Mutating an antibody Fv against a cupin type-1 domain-containing protein

The target was a bacterial cupin type-1 domain-containing protein.

Target sequence: MLNVLQGIPYQAEGMGKRKLVDEKHLLVMQIALRAGQAVPQHNANSNVHLLVLSGEVTVTIDNDGHMLKQGDLLAVAFKSAMSIKNIGAQEATFLVIKTPNPCEMQK

Starting antibody, with VH and VL each numbered sequentially: VH: QVQLVQSGAEVKKPGASVKVSCKASGYTFTDYTIVWVRQAPGQGLEWMGDLHPKTGFTFYSENFKGRVTMTRDTSTSTVYMELSSLRSEDTAVYYCARVGKNSSFFEHWGQGTLVTVSS VL: DIQMTQSPSSLSASVGDRVTITCQASQDIIDFLSWYQQKPGKAPKLLIYYAIQLEDGVPSRFSGSGSGQDYTLTISSLQPEDFATYYCLQDLDKPYTFGQGTKLEIK

Here is the predicted structure of the unmutated complex.
């Protein structure tokens, strides 16, 4: 059993990240952003759900912006362009839930 | 201290199979994924696949097209990689490695096992 | 599959030199990039993970930088023990793929 609110991998430079689940049908990553940090734009390599555990982040999907706060769950479709920024003053952490594991999207 | 000790060098003929062992110590065996990487003489590194020891779950590179099987024995903290239908281009050093905690980068490596495939 | 291209393929340098080695991914890998050092007849050794994070026990003269598709390993003041082959690895998506290597030789 892992408590995802314990030992959150915030970094002085760059995003923090850790892999929580890596299975055929499911990949779960946790991302940790200090104030001003970001996940740069990239294409979703599976069907993604973002779940904010604490803090707030701004998510851009293609050209549409979304403000997410604690408890918000947002779907991001496969191949969508996605970027995530913490423009607030506080730390933020969220889950990136991928179904299936991206390696299964090529089968 | 984390340690991965691999079985000794092997010489095989084309068409045979080889099974390389990787015995882990110094950590909780079932908590970390083991990967296999090979390196042909004078060449770069190639990821072959990984095994999750708790579940036995595996992911294989398509480059081996059903020729590779990875297994584990939790009672001996040992991972095995078997490569079948060997070809001369399978001559390589085969490494096991353990990923970092909650990650997929290759933090600790075994010493390597040379497999030579010759007629 | 994500292709990783290292440059240069080989490089000659003197003790005390500052050395840079680059790795380019065929798509954005969002800092899922690690660097390894390999000496002849030895297993690779992890230096840097998540693009910029120094592995415990690795000398501080090693550093990583970059983002997106372009990443750099820097050795700030080359030591005799640093003559080796260096590889990058992307671990964003399976199959995990290495760069082809950069051989660093003594001048």
């Amino acid at each position: 059993m892992l408590n995802v609110l314990q030992g959150i991998p915030y970094q002085a430079e760059g995003m923090g990240k850790r892999k929580l689940v890596d299975e055929k049908h499911l990949l779960v990553m946790q991302i940790a952003l200090r104030a001003g940090q970001a996940v740069p734009q990239h294409n979703a390599n599976s069907n993604v759900h973002l779940l904010v555990l604490s803090g707030e982040v701004t998510v851009t999907i293609d050209n549409d912006g979304h403000m997410l706060k604690q408890g918000d769950l947002l779907a991001v479709a496969f191949k969508s362009a996605m970027s995530i920024k913490n423009i607030g003053a506080q730390e933020a952490t969220f889950l990136v839930i991928k179904t299936p594991n991206p390696c299964e999207m090529q089968k | 201290q984390v340690q991965l000790v691999q079985s000794g060098a092997e010489v095989k003929k084309p068409g045979a199979s080889v099974k390389v062992s990787c015995k882990a110590s110094g950590y909780t065996f079932t908590d970390y994924t083991i990967v296999w990487v090979r390196q042909a003489p004078g060449q770069g590194l190639e990821w072959m696949g990984d095994l999750h020891p708790k579940t036995g779950f595996t992911f294989y590179s398509e480059n081996f097209k059903g020729r590779v099987t990875m297994t584990r024995d939790t009672s001996t903290s040992t991972v095995y990689m078997e490569l079948s239908s060997l070809r001369s281009e399978d001559t390589a050093v085969y490494y096991c490695a353990r990923v970092g905690k909650n990650s997929s980068f290759f933090e600790h490596w075994g010493q390597g096992t040379l497999v030579t495939v010759s007629s | 599959d994500i292709q990783m291209t290292q440059s240069p393929s080989s490089l000659s340098a003197s003790v005390g030199d500052r050395v840079t080695i680059t790795c380019q991914a065929s798509q954005d890998i969002i800092d899922f990039l690690s660097w390894y050092q390999q000496k002849p007849g030895k297993a690779p050794k992890l230096l840097i993970y998540y693009a910029i994070q120094l592995e415990d026990g690795v000398p501080s003269r090693f550093s990583g930088s970059g983002s997106g598709q372009d990443y750099t390993l820097t050795i700030s003041s080359l030591q005799p023990e640093d003559f080796a082959t260096y590889y990058c690895l992307q671990d964003l998506d399976k199959p995990y793929t290495f760069g082809q290597g950069t051989k660093l030789e003594i001048k």

Nothing was measured in the laboratory: all structures and outcomes here are computed predictions.

1. With VL L92W, predicted affinity for the target rose sharply. The leucine in CDR-L3 had only grazed target N45, whereas the tryptophan packed against both H42 and N45. Its broad ring probably covered a surface that leucine could hardly reach. The gain came even though VH F59 lost its packing with target E23 and K24, and VL K94 lost its salt bridge to target D22. The mutation was carried forward.

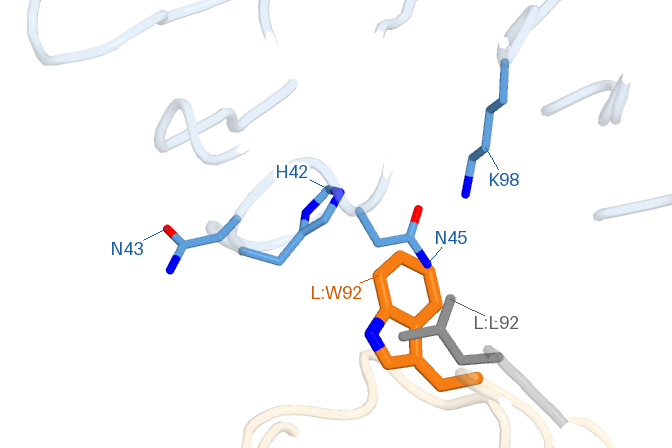
VL L92W near target H42, N43, N45 and K98, with the old side chain in gray, the new one in orange and target residues in blue. In every panel, a dashed line is a polar contact in that particular model; only those that persist from model to model count as bonds in the text.

2. The VL I30R variant was predicted to bind far worse than the best design so far. In CDR-L1, the isoleucine had rested against target H42 while its backbone hydrogen-bonded to target K17. With arginine, the antibody could not be placed reliably on the target, so its new contacts were unknown. A long, positive side chain may have been a poor substitute for compact packing near a lysine. Isoleucine was kept.

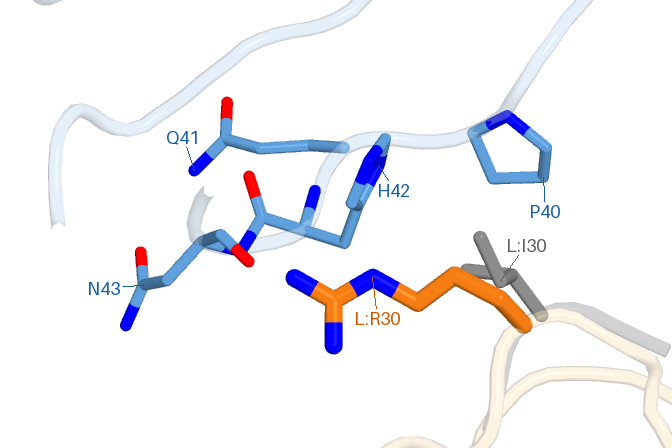
VL I30R overlaid on the earlier design's pose, with target P40, Q41, H42 and N43.

3. When VL Y50R was applied, modelled binding weakened greatly. This CDR-L2 tyrosine had lain against target K17, and the variant gave no dependable arrangement of the complex. An aromatic ring can cover the hydrocarbon stem of a lysine, whereas arginine probably brought like charges together. The mutation was dropped.

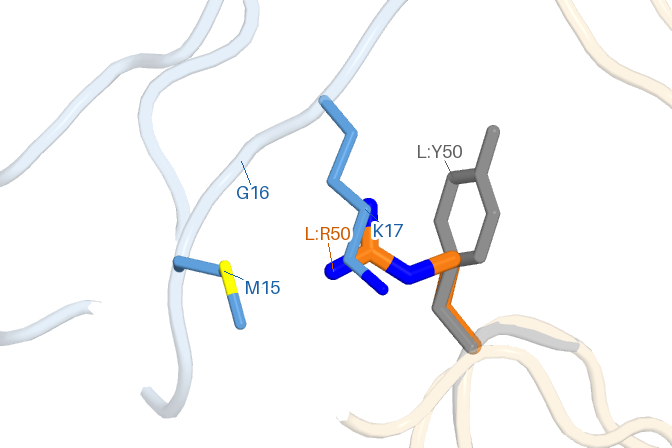
VL Y50R overlaid on the earlier design's pose, with target M15, G16 and K17.

4. For the antibody in complex with the target, VL F32Y was predicted to be a strongly affinity-reducing change. The CDR-L1 phenylalanine had packed against target K17 and M29. Tyrosine added only a hydroxyl, yet the binding geometry became uncertain. There may have been no room for that group, or no hydrogen-bond partner to compensate for burying it. Phenylalanine stayed.

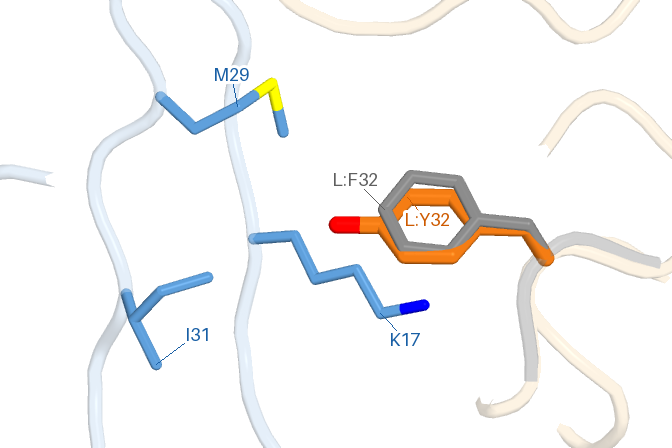
VL F32Y overlaid on the earlier design's pose, with target K17, M29 and I31.

5. Introducing VL K94Y greatly lowered predicted binding. In the best design so far, this CDR-L3 lysine lay against C103 in a target helix, and with tyrosine no trustworthy complex emerged. The salt bridge to target D22 had already disappeared in the first variant, so its loss was not an obvious explanation. A rigid ring may have fitted poorly where a flexible, charged chain had been. Lysine was retained.

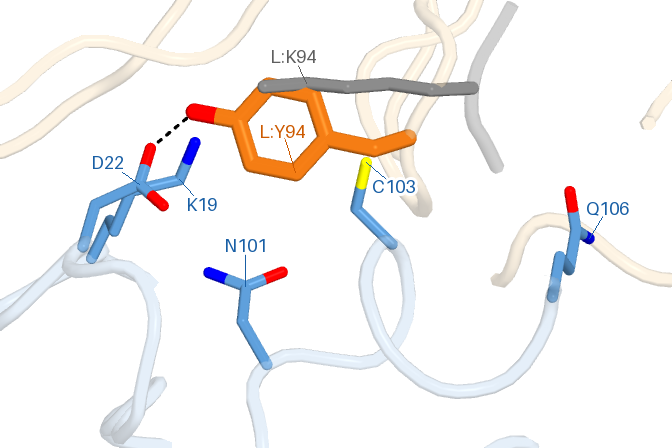
VL K94Y with target K19, D22, N101, C103 and Q106.

6. With VL P95Q, computed affinity fell steeply. The CDR-L3 proline had made no consistent contact with the target, and the variant's placement was unreliable, so contacts did not explain the result. Because proline restricts the backbone, it may have held the neighboring VL W92, K94 and Y96 in position. The mutation was discarded.

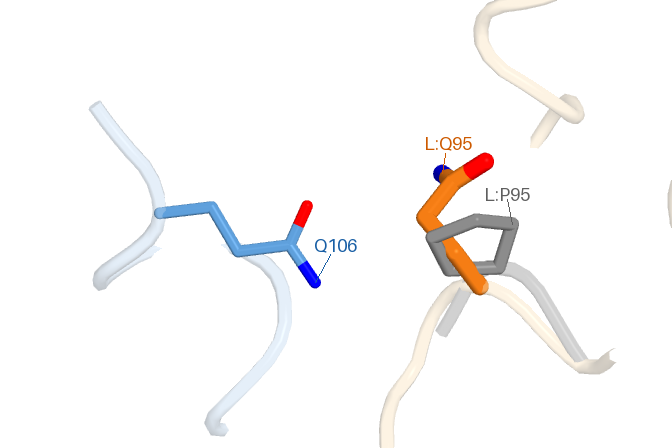
VL P95Q overlaid on the earlier design's pose, with target Q106.

7. The VH S104A variant was predicted to bind worse. In CDR-H3, the serine had hydrogen-bonded to target K19, which alanine, lacking a hydroxyl, only brushed. VH N102 also lost a hydrogen bond to the backbone of that lysine. Elsewhere, VL D93 gained contacts with target P102 and C103, and VL K94 regained its salt bridge to target D22, but these apparently did not offset the losses. Serine was kept.

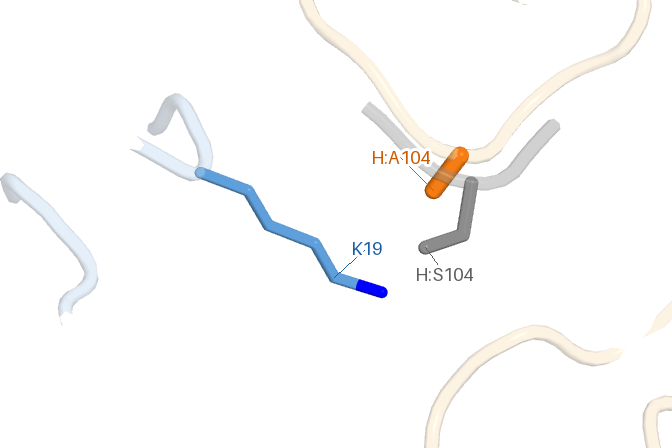
VH S104A with target K19.

8. When VL D31P was applied, predicted binding became much weaker. This CDR-L1 aspartate had used its backbone to hydrogen-bond to target K17, and the proline variant had no well-defined position on the target. Proline lacks a backbone amide hydrogen and limits the shapes a loop can take, either of which could have disrupted that bond. It was not adopted.

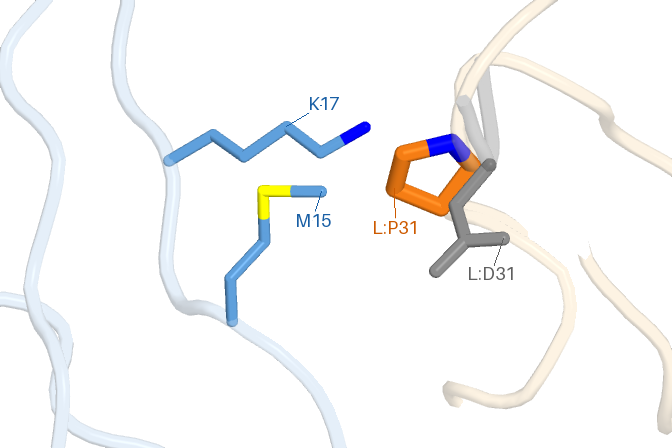
VL D31P overlaid on the earlier design's pose, with target M15 and K17.

9. In the modelled complex, VH H52K was an affinity-enhancing change. The CDR-H2 histidine had packed against target D22, and lysine kept that contact while adding a salt bridge to it. Histidine is mostly uncharged at neutral pH, so lysine's positive charge and longer reach probably suited the carboxylate better. Although VH F57 lost its packing with target E23, this variant became the best design so far, carrying VL L92W and VH H52K.

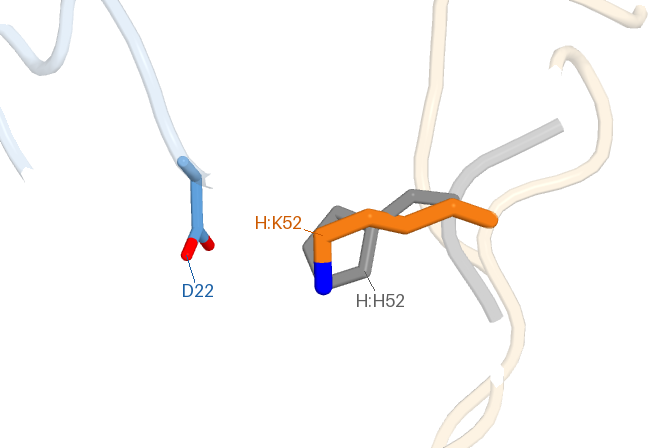
VH H52K with target D22.

10. Introducing VL F32I lowered predicted binding by a large margin. In place of the phenylalanine's packing with target K17 and M29, no reliable contacts could be assigned. Isoleucine is also hydrophobic, but it is shorter and branched. Together with the tyrosine variant, this suggested that the CDR-L1 site favored a flat ring without a polar tip. Phenylalanine again stayed.

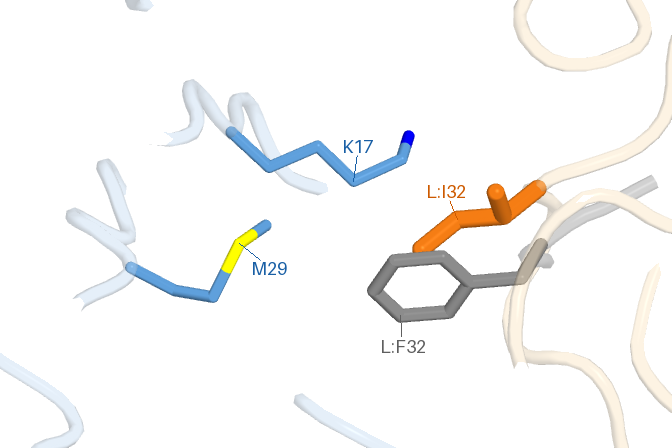
VL F32I with target K17 and M29.

11. With VL D93E, predicted affinity increased. The CDR-L3 aspartate had only skimmed target N45 and P102, while glutamate formed a hydrogen bond to N45. The charge was unchanged, so the extra methylene probably supplied the necessary reach. In addition, VH K52 gained a hydrogen bond to the backbone of target D22, VH F59 packed against that same residue, and VH F57 regained contact with target E23. The mutation joined VL L92W and VH H52K in the best design so far.

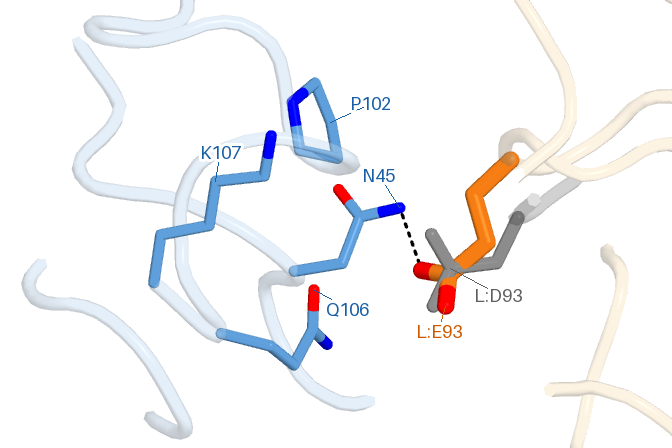
VL D93E with target N45, P102, Q106 and K107.

12. The VL W92L variant, which restored the original CDR-L3 leucine, was predicted to bind far worse. Without the tryptophan lying against target H42 and N45, the antibody's placement became doubtful. The large ring evidently still mattered with VH K52 and VL E93 present, and it was kept.

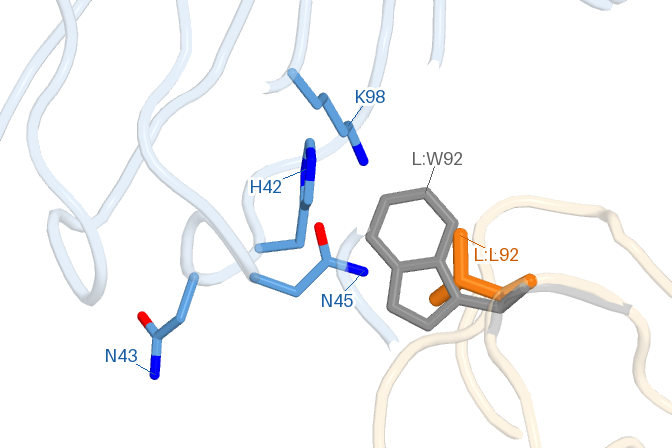
VL W92L with target H42, N43, N45 and K98.

13. When VL D31E was applied, modelled binding stayed about the same. Glutamate preserved the CDR-L1 backbone hydrogen bond to target K17, although VH F59 lost contact with target N101 and VL I30 with target M15. Set beside the proline result, this suggested that an intact backbone interaction mattered more here than the length of the acidic side chain. With no clear gain, aspartate remained.

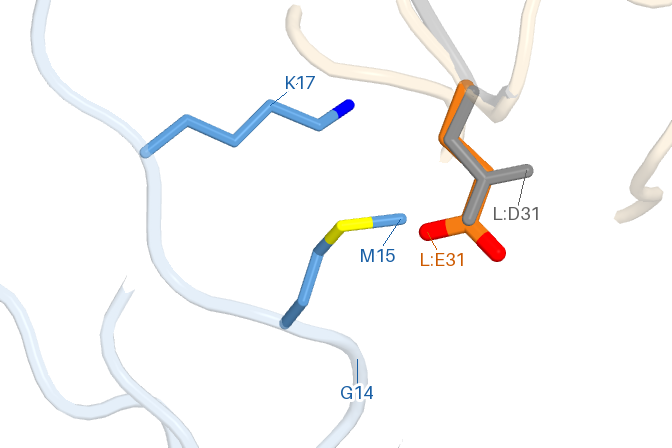
VL D31E with target G14, M15 and K17.

14. For the complex, VH S103G was predicted to be roughly affinity-neutral. Serine and glycine at this CDR-H3 position both made only marginal contact with target K19, but the surroundings rearranged. VH N102 and S104 each lost a hydrogen bond to that lysine, while VL F32 gained packing against it and the VL D91 backbone hydrogen-bonded to it. VL Y50 also gained a hydrogen bond to the backbone of target K17. The changes seemed to cancel, and serine was retained.

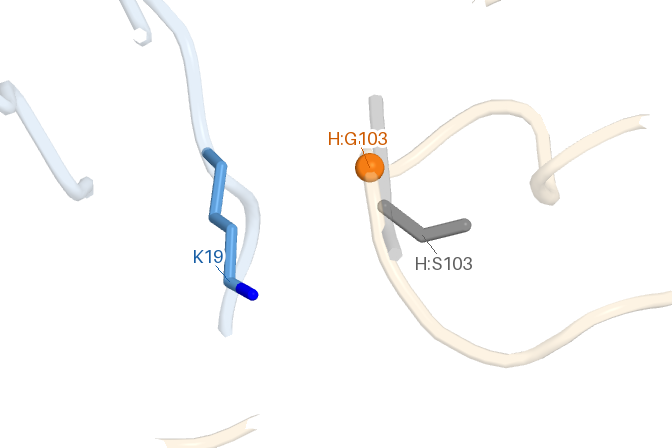
VH S103G with target K19.

15. Introducing VL Q53I sharply lowered computed binding. The CDR-L2 glutamine had packed against target Q11 and hydrogen-bonded to the backbone of target E13. The variant could not be positioned with any certainty. Isoleucine's side chain cannot form that bond and was probably a poor match for this polar loop, so glutamine stayed.

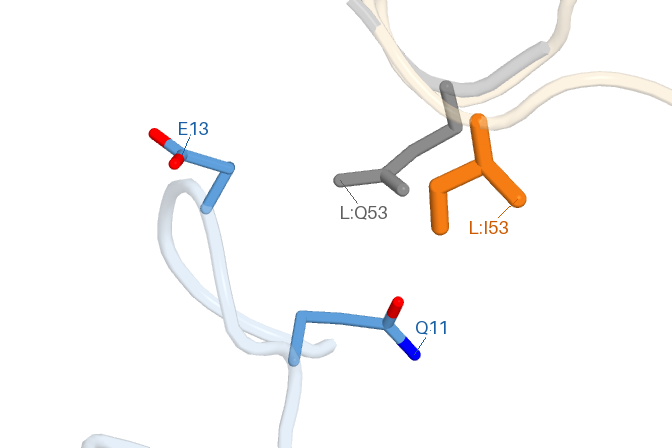
VL Q53I with target Q11 and E13.

16. With VH S103P, predicted affinity dropped a long way. The serine's light contact with target K19 gave way to no consistent contact, and neighboring VH N102 lost both its backbone and side-chain hydrogen bonds to the backbone of that lysine. VL Y50 and D91 gained the same bonds as in the glycine variant. Glycine, however, had preserved the backbone-to-backbone pairing, so proline probably did its harm by bending CDR-H3 out of that arrangement. The mutation was set aside.

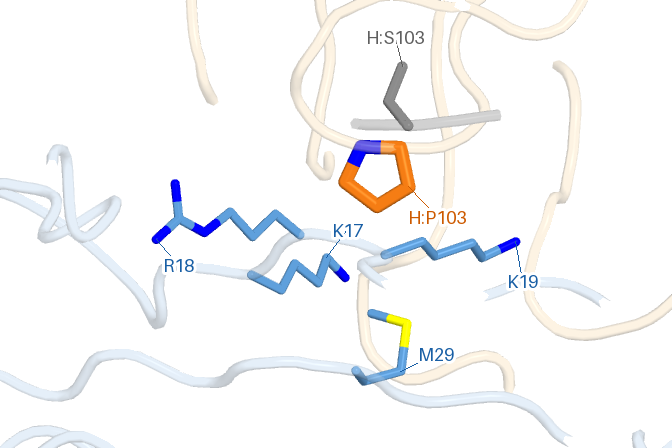
VH S103P with target K17, R18, K19 and M29.

17. The VH F57V variant was predicted to bind about as well as the best design so far. The CDR-H2 phenylalanine had lain against target E23 and K24, while the smaller valine made no lasting contact, and VH F59 lost its packing with target N101. The ring's contact with these flexible, charged residues apparently contributed little. Valine offered no advantage and was not carried forward.

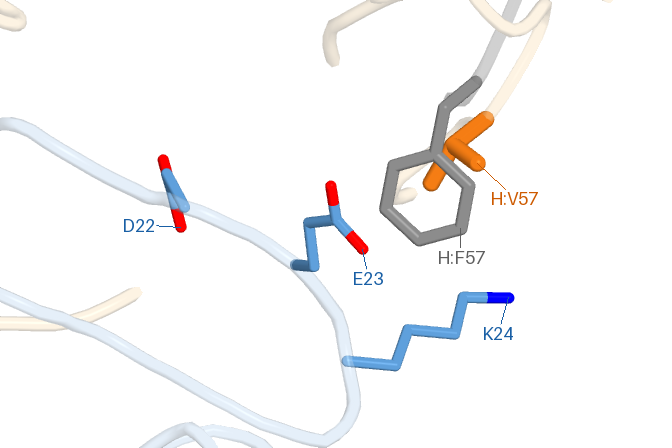
VH F57V with target D22, E23 and K24.

The best design overall combined VH H52K, VL L92W and VL D93E. It was predicted to bind far better than the starting antibody, and its interface was modelled with confidence.

Final sequences: VH: QVQLVQSGAEVKKPGASVKVSCKASGYTFTDYTIVWVRQAPGQGLEWMGDLKPKTGFTFYSENFKGRVTMTRDTSTSTVYMELSSLRSEDTAVYYCARVGKNSSFFEHWGQGTLVTVSS VL: DIQMTQSPSSLSASVGDRVTITCQASQDIIDFLSWYQQKPGKAPKLLIYYAIQLEDGVPSRFSGSGSGQDYTLTISSLQPEDFATYYCLQDWEKPYTFGQGTKLEIK

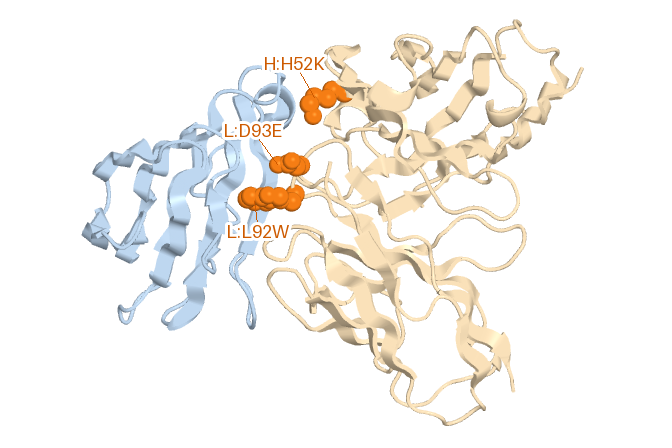
The whole final complex, with the target in pale blue, the antibody in pale orange and the side chains of VH K52, VL W92 and VL E93 as orange spheres.

Against this target, the predictions favored a large aromatic residue at VL 92 to cover target H42 and N45, with glutamate at VL 93 long enough to hydrogen-bond to N45. They also favored positive charge around target D22, which formed salt bridges with both VH K52 and VL K94 in the final design.

Along the target strand from K17 to K19, they favored close packing and hydrogen bonds. Target K17 was best served by phenylalanine at VL 32, tyrosine at VL 50 and the backbones of VL I30 and D31, with glutamate also tolerated at VL 31. Target K19 paired with the backbone of VH N102 and hydrogen-bonded to VH S104 and VL Y96. Nearby, a polar glutamine at VL 53 suited target Q11 and E13.

The predictions argued against arginine at VL 30 or 50, tyrosine or isoleucine at VL 32, tyrosine at VL 94, and removing the polar groups at VL 53 or VH 104. Loop shape appeared to matter even where direct contact was slight or absent: proline was disfavored at VL 31 and VH 103 but worth keeping at VL 95. Glycine at VH 103 and valine at VH 57 left predicted binding about the same, suggesting some freedom at those positions.